# Shaping a nanobody against a glyoxalase-like domain

A helix that mixes greasy and charged side chains poses an awkward chemical problem: a binder has to cover the hydrocarbon without stranding the charges beside it. The site on this target, a glyoxalase-like domain-containing protein from Ktedonobacteria, was such a surface, with loops alongside. All structures and binding outcomes here came from computation, not measurement.

Target sequence: MAQLLQITFDSANPQKLALFWAEVLGYHLQPPPHGFVSWEEWHQKEGHAQNAYDFAAIIDPKGLDSRIFFQRVPEPKAAKNRVHLDVNVSRRISEQPEEVKQNFVASEAERLKELGAREINRYNENGDYWITLADPEGNEFCIQ

Starting nanobody: EVQLVESGGGLVQAGGSLRLSCVASGITSDLDFIAWYRQPPGNERDWVATIVRDKKFYADSVKGRFTVSRDNAKNTLYLQMNSLEPEDTATYYCWDLYYEIWGQGTLVTVSS

Backbone model:
């Protein structure tokens, strides 16, 4: 039986990084449990002493994929990622011409840069096209 | 609820022109990726044209004859079809990537 996978980001600012990745993936911030107005209220009622902003999560609005979790850590990023996420932003137009797909991937890169990403490079060889970006905390990922 | 509604289809003679409209309702942002598809009778749905923000792309079979445009004030996408041929006979649909929705279609019949 295959196991389920959940991705967790270590982050200096979990709320802000979660909002960025929600835009990359078309996900939403996970709402607090039913009956609570905020995560702050939920944490207080559960008797937790922790800061509600030490964590964030984003969820697939269709409920198909595991959530992505973000947790505050004091250490800054110091080195290149050893795990690299690839996001297929053009999957739903796979039947359209390569020129359209490449233009859309480039357009998404510009949108994400307006939201705080930094472009590292572009790859266009052997019919493959992707753009490598860094998220607002410097984590490398690709869109294709 | 977001909806796309096509209109402007009908019967036209070969060599003629039609302008199709796709009106969006219930949207909260501009339609940044929207496309026209068509389904000829008894055949699969084919891609026709796409707007990606301010760039426009066309299938080879319609290039030079069809023009896509957008009026953001009216939340409307247009497909201007000129020099129509019988092979252009199809039900035409608009489709939005971000909302992941189709319109109901508008029938275009081109007579020889």
């Amino acid at each position: 039986m295959a196991q389920l996978l959940q991705i967790t980001f270590d982050s200096a600012n979990p709320q802000k990084l979660a909002l960025f990745w929600a835009e990359v993936l078309g996900y939403h911030l996970q709402p607090p449990p039913h009956g609570f107005v905020s995560w702050e209220e939920w944490h207080q009622k559960e008797g937790h002493a922790q800061n509600a902003y030490d964590f964030a999560a984003i969820i697939d609005p269709k409920g198909l994929d595991s959530r992505i979790f973000f947790q505050r850590v004091p250490e800054p990023k110091a080195a290149k990622n050893r795990v690299h996420l690839d996001v297929n932003v053009s999957r739903r137009i796979s039947e359209q011409p390569e020129e359209v797909k490449q233009n859309f991937v480039a357009s998404e890169a510009e949108r994400l840069k307006e939201l705080g990403a930094r472009e590292i490079n572009r790859y266009n060889e052997n019919g493959d096209y992707w753009i490598t970006l860094a998220d607002p905390e410097g984590n490398e990922f690709c869109i294709q | 609820e977001v909806q796309l509604v096509e209109s402007g289809g009908g019967l036209v003679q070969a060599g003629g022109s039609l302008r199709l409209s796709c009106v969006a309702s219930g949207i909260t942002s501009d339609l940044d990726f929207i496309a026209w598809y068509r389904q000829p009778p008894g055949n699969e749905r084919d891609w026709v044209a796409t707007i990606v923000r301010d760039k426009k792309f066309y299938a080879d079979s319609v290039k030079g004859r069809f023009t896509v445009s957008r009026d953001n004030a009216k939340n409307t996408l247009y497909l201007q079809m000129n020099s129509l041929e019988p092979e252009d006979t199809a039900t035409y649909y608009c489709w939005d990537l971000y909302y992941e929705i189709w319109g109901q279609g508008t029938l275009v019949t081109v007579s020889s």

Numbering runs sequentially along each chain, without an antibody scheme. At the start, binder F33, F57, W95, L97 and Y98 lay against a patch that included target I93, V100 and F104, while framework residues Y37 and W47 hydrogen-bonded to target Q96. Each variant was built on the best design so far, called the template. Swaps always refer to the binder.

## 1. L97→W/E100→Q

L97→W/E100→Q was predicted to bind far more weakly than the template. In CDR3, binder L97 had rested on target R92 and F104, and binder E100 had formed salt bridges with target K62 and R92. The variant could not be placed reliably. Tryptophan may have been too bulky, and neutral glutamine cannot form salt bridges, but the two effects were inseparable.

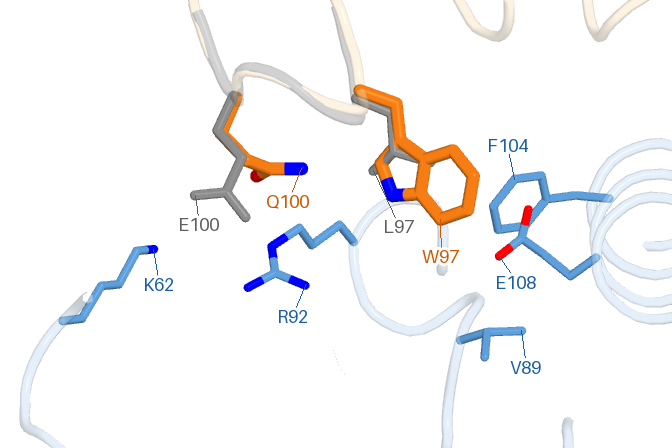
L97→W/E100→Q overlaid on the earlier pose near target K62, R92 and F104, with old side chains gray, new ones orange and target residues blue. Only one of the repeated predictions is pictured each time, with dashes for its possible hydrogen bonds; the text goes by what most predictions agree on, which may be fewer bonds.

## 2. R53→E/Y98→S

The predicted effect of R53→E/Y98→S on binding was a reduction. Binder R53, in CDR2, had hydrogen-bonded to target S107, while binder Y98 had touched target F104 and hydrogen-bonded to E108. No dependable pose emerged. Glutamate might have relieved the like-charge pairing of binder R53 with target R111, but any benefit was perhaps outweighed by losing the tyrosine's ring and reach.

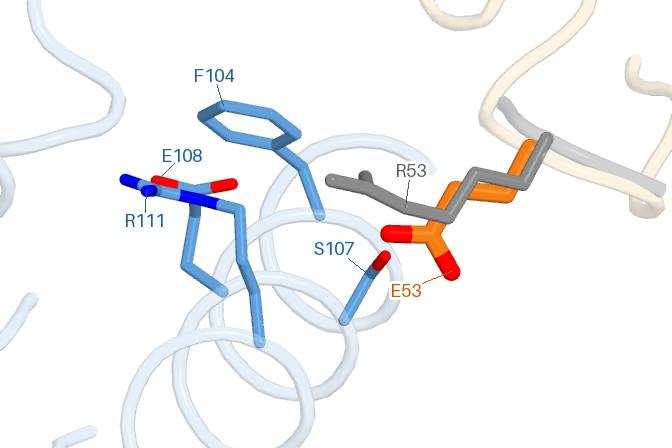
R53→E superimposed on the earlier pose, with target S107, E108 and R111.

## 3. Y99→S

After Y99→S, the binder was expected to hold the target more tightly than the template did. Neither side chain at this CDR3 position made a steady contact, and binder V52 even lost its packing against target F104. The contacts did not explain the gain. This variant became the template.

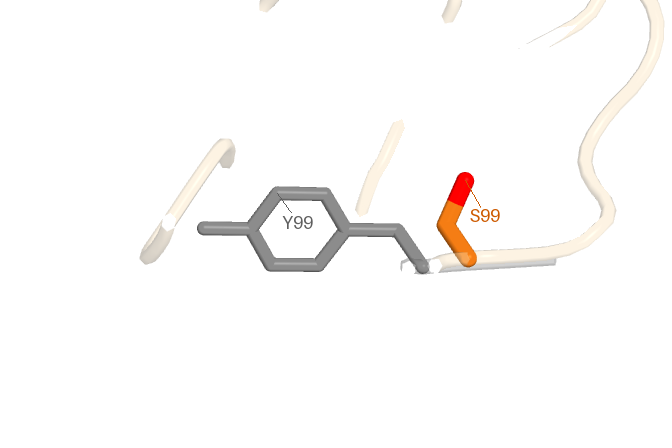
Y99→S, with no target residue near enough to draw.

## 4. K55→R/Y98→E

Predicted affinity for K55→R/Y98→E was severely compromised. Binder K55, in CDR2, had hydrogen-bonded to target N103, and the variant found no trustworthy pose. Arginine kept the positive charge, but glutamate replaced a hydrogen-bond donor to target E108 with a like charge, making position 98 the likelier suspect.

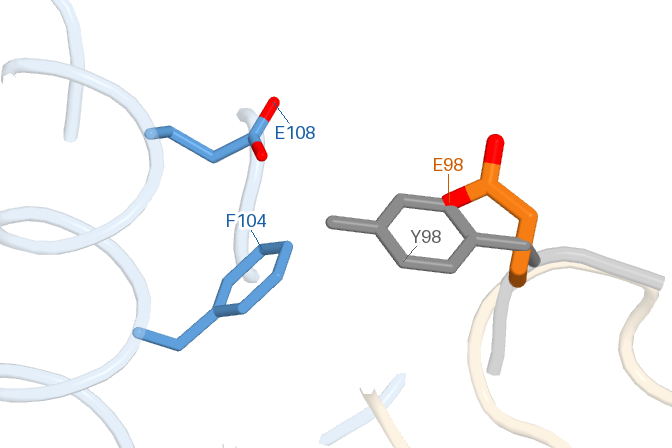
Y98→E set onto the earlier pose beside target F104 and E108.

## 5. K55→Q/F57→R

For K55→Q/F57→R, the computed call was much weaker binding. Binder F57 had spread its CDR2 ring over target E99, V100 and N103, the last also being the partner of binder K55. The variant's placement was uncertain. Arginine could in principle pair with target E99, but probably made a poor cover for the valine; the glutamine's share was unknown.

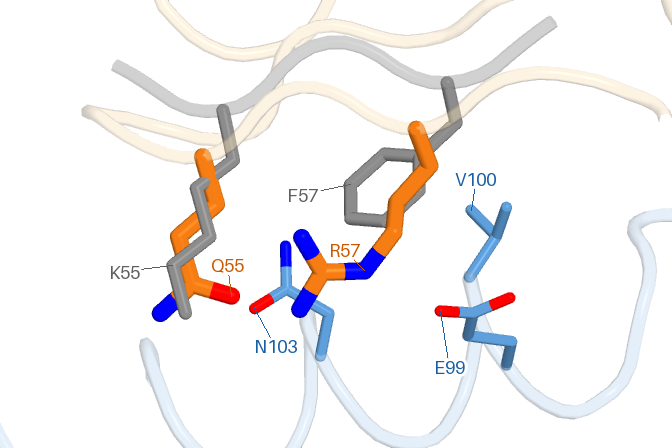
K55→Q/F57→R with target E99, V100 and N103.

## 6. V52→P

The modelled effect of V52→P was a large reduction in binding. Binder V52 had only grazed target V100, N103, F104 and S107, yet the variant had no convincing pose. Proline restricts the backbone and removes its amide hydrogen, so it may have distorted CDR2.

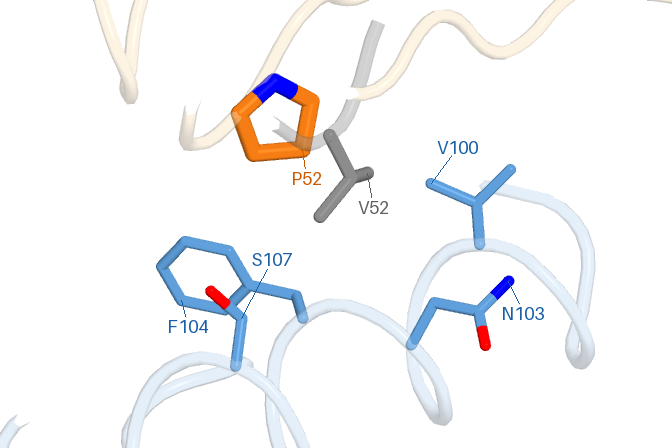
V52→P alongside target V100, N103, F104 and S107.

## 7. L31→Y/L97→I

With L31→Y/L97→I, the predicted grip was tighter than the template's. Position 31, in CDR1, made no steady contact before or after. Binder I97 kept target F104 and traded R92 for I93, a plausibly better match for its branched hydrocarbon. Binder R53 also gained contacts with target S107, while binder F33 lost target V100. Neither swap could be credited alone, and both were carried forward.

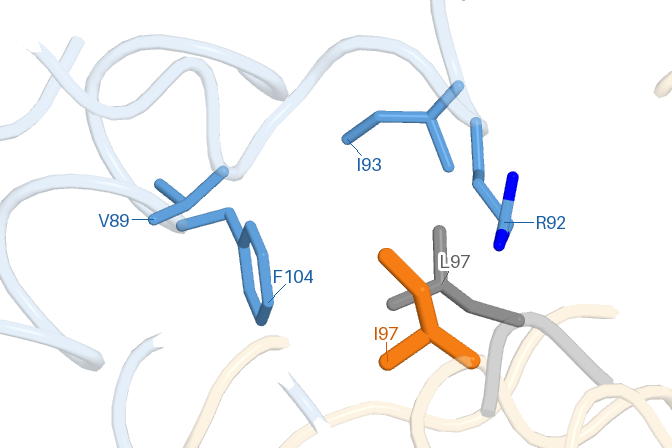
L97→I among target V89, R92, I93 and F104.

## 8. K55→T/I97→S

Expected affinity for K55→T/I97→S fell sharply, and no reliable pose remained. Threonine was probably too short to repeat the bond from binder K55 to target N103. Small, polar serine offered little to target I93 and F104, which isoleucine had covered. Either loss could have mattered.

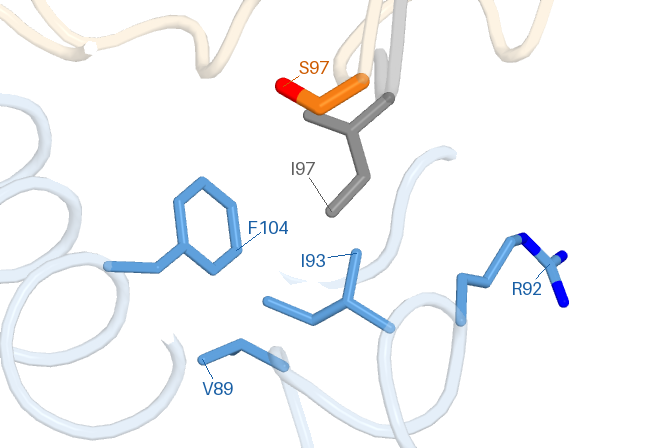
I97→S laid over the earlier pose near target I93 and F104.

## 9. I97→V/Y98→H

The prediction for I97→V/Y98→H was weaker binding. Valine, one carbon shorter, kept target F104 but lost I93. Binder Y98 had contacted target F104, E108 and R111, with a hydrogen bond to E108; histidine retained only R111. Both swaps conserved some chemical character, but apparently lacked the reach.

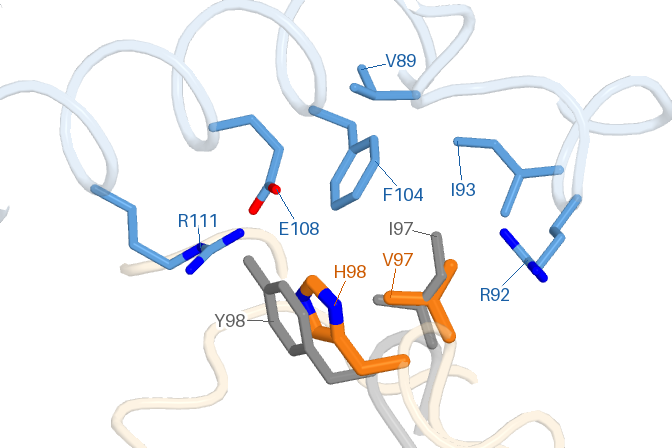
I97→V/Y98→H with target I93, F104, E108 and R111.

## 10. F33→D

F33→D produced a large reduction in computed binding. The CDR1 phenylalanine had lain against target I93 and F104. Aspartate kept only F104 and brought a negative charge close to target E108. Binder E100 also lost its salt bridge to target K62, and new contacts from binder I97 and Y98 to target R92 did not compensate. This lone swap suggested that a charge was unwelcome over the hydrophobic patch.

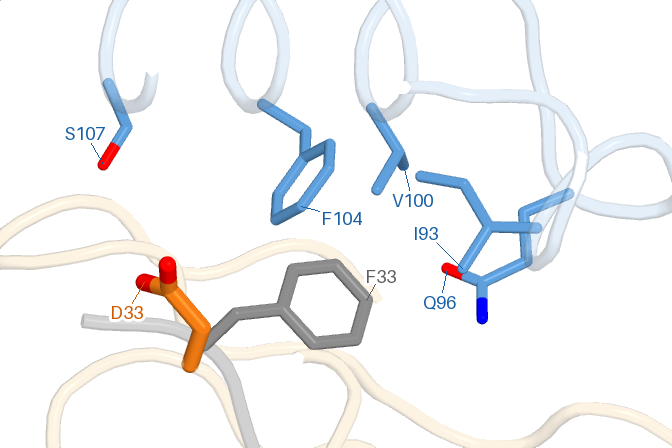
F33→D facing target I93, V100 and F104.

## 11. Y98→I/E100→L

After Y98→I/E100→L, the binder was predicted to hold on far more loosely. Binder I98 merely brushed target F104 and S107, with no bond to E108. Binder L100 still touched target R92 but lost both salt bridges. Other contacts shifted, including a new salt bridge from binder K55 to target E99. Hydrocarbon seemed a poor substitute for these polar links.

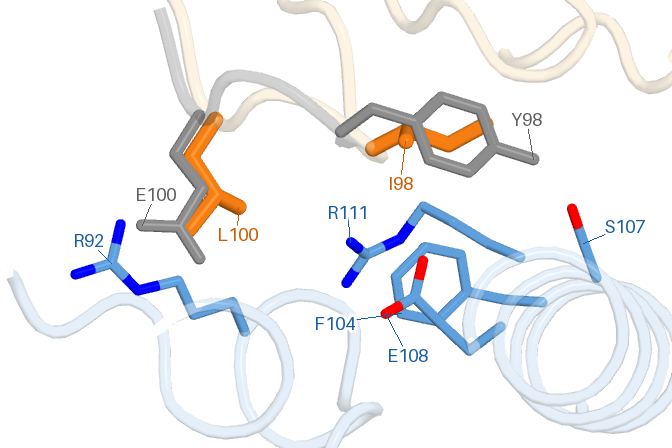
Y98→I/E100→L with target R92, F104 and E108, the old binder overlaid on the new pose.

## 12. F57→L/Y98→D

Modelled affinity for F57→L/Y98→D was badly compromised, and the pose was unresolved. Leucine offered less surface than the ring that had covered target E99, V100 and N103. Aspartate removed a second ring and risked repelling target E108, so the leucine could not be judged separately.

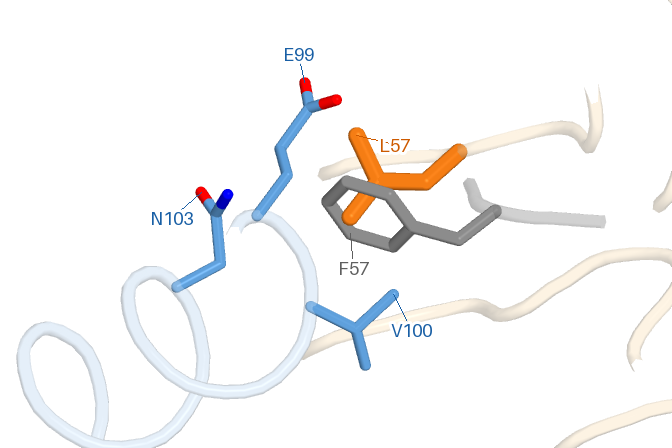
F57→L next to target E99, V100 and N103.

## 13. D32→G/A35→N

The computed call for D32→G/A35→N was essentially unchanged binding. In CDR1, glycine gave up a faint contact with target S107, and asparagine turned a marginal contact with target Q96 into a hydrogen bond. Binder I97 also picked up target R92. A new hydrogen bond may only repay the cost of displacing water. The template stayed as it was.

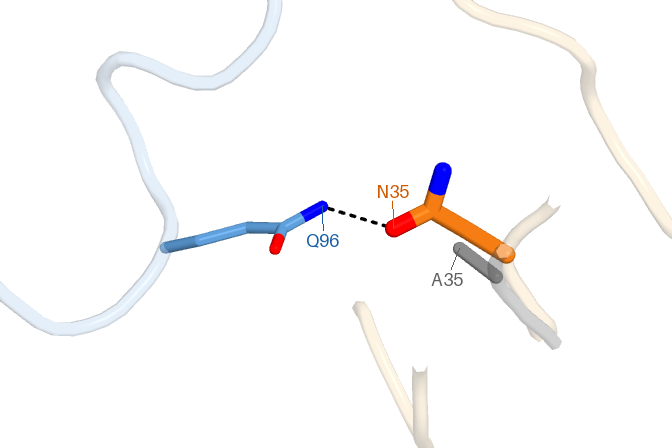
A35→N beside target Q96.

## 14. D32→S/Y98→D

The expected effect of D32→S/Y98→D was a steep reduction in binding. Neither new side chain made a steady contact. Position 32 had hardly touched target S107, whereas position 98 surrendered target F104, E108 and R111, probably the greater cost. Binder Y31 reached target R111, but that did not rescue the variant.

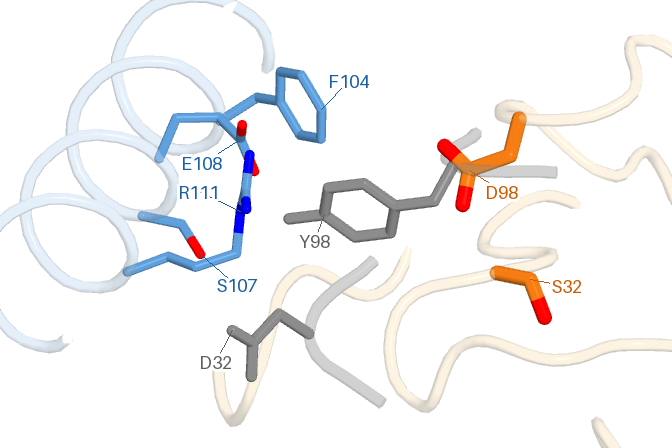
D32→S/Y98→D with target F104, S107, E108 and R111.

## 15. D32→S/V52→L

After D32→S/V52→L, the binder was predicted to hold more tightly than the template. Binder S32 made no steady contact. Binder V52 had by now been resting on target N103, and the longer leucine added F104 and S107. Binder Y31 settled against target E110 and R111 and hydrogen-bonded to E114, while binder R53 let go of target S107. Fuller packing along the helix was a plausible cause, though neither swap was isolated. Both were kept.

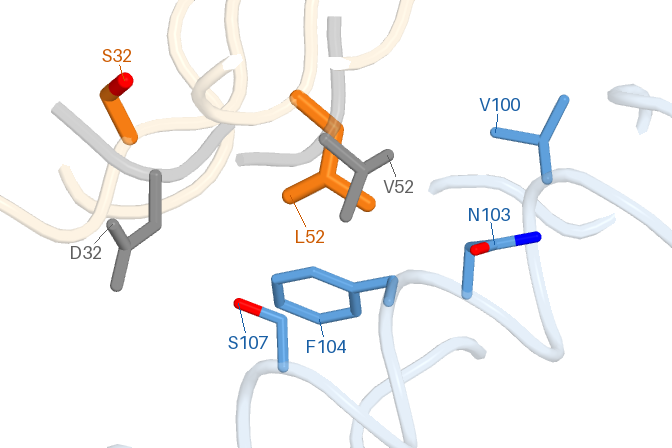
D32→S/V52→L with target N103, F104 and S107.

## The resulting design

The best design carried L31→Y/D32→S/V52→L/L97→I/Y99→S. It had a confidently modelled interface and was predicted to bind far better than the starting nanobody.

Final sequence: EVQLVESGGGLVQAGGSLRLSCVASGITSDYSFIAWYRQPPGNERDWVATILRDKKFYADSVKGRFTVSRDNAKNTLYLQMNSLEPEDTATYYCWDIYSEIWGQGTLVTVSS

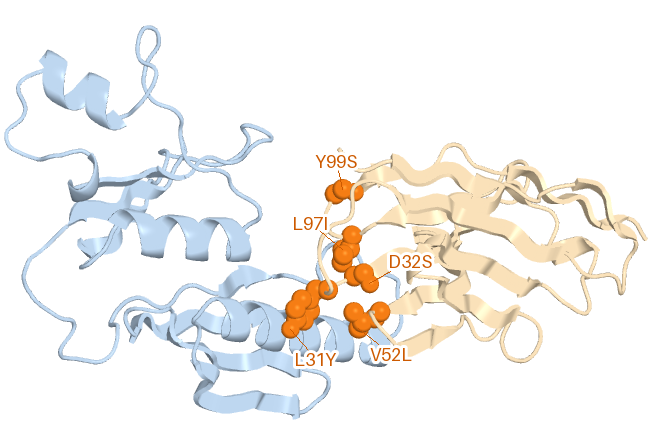
The whole final complex, with the target pale blue, the binder pale orange and side chains changed from the start as orange spheres.

## What this target wanted

The predictions favored hydrophobic cover for target I93, V100 and F104: aromatic rings at binder 33 and 57, leucine at 52 and isoleucine at 97. Binder W95 and the framework's hydrogen bonds to target E95 and Q96 were also part of the final interface, but were never varied.

Around that core, they favored polar groups with enough reach: binder Y98 for target E108, binder E100 for target K62 and R92, binder K55 for target N103, and binder Y31 for target E114. Every variant that replaced binder K55, F57, Y98 or E100 fared worse, although each included a second swap. Serine was preferred to tyrosine at binder 99, for no visible reason.

The clearest things to avoid were aspartate at binder 33 and proline at 52, each predicted to be very damaging alone. Paired swaps also argued against an acid at 98, removing the charge at 100, and either shrinking or greatly enlarging the side chain at 97.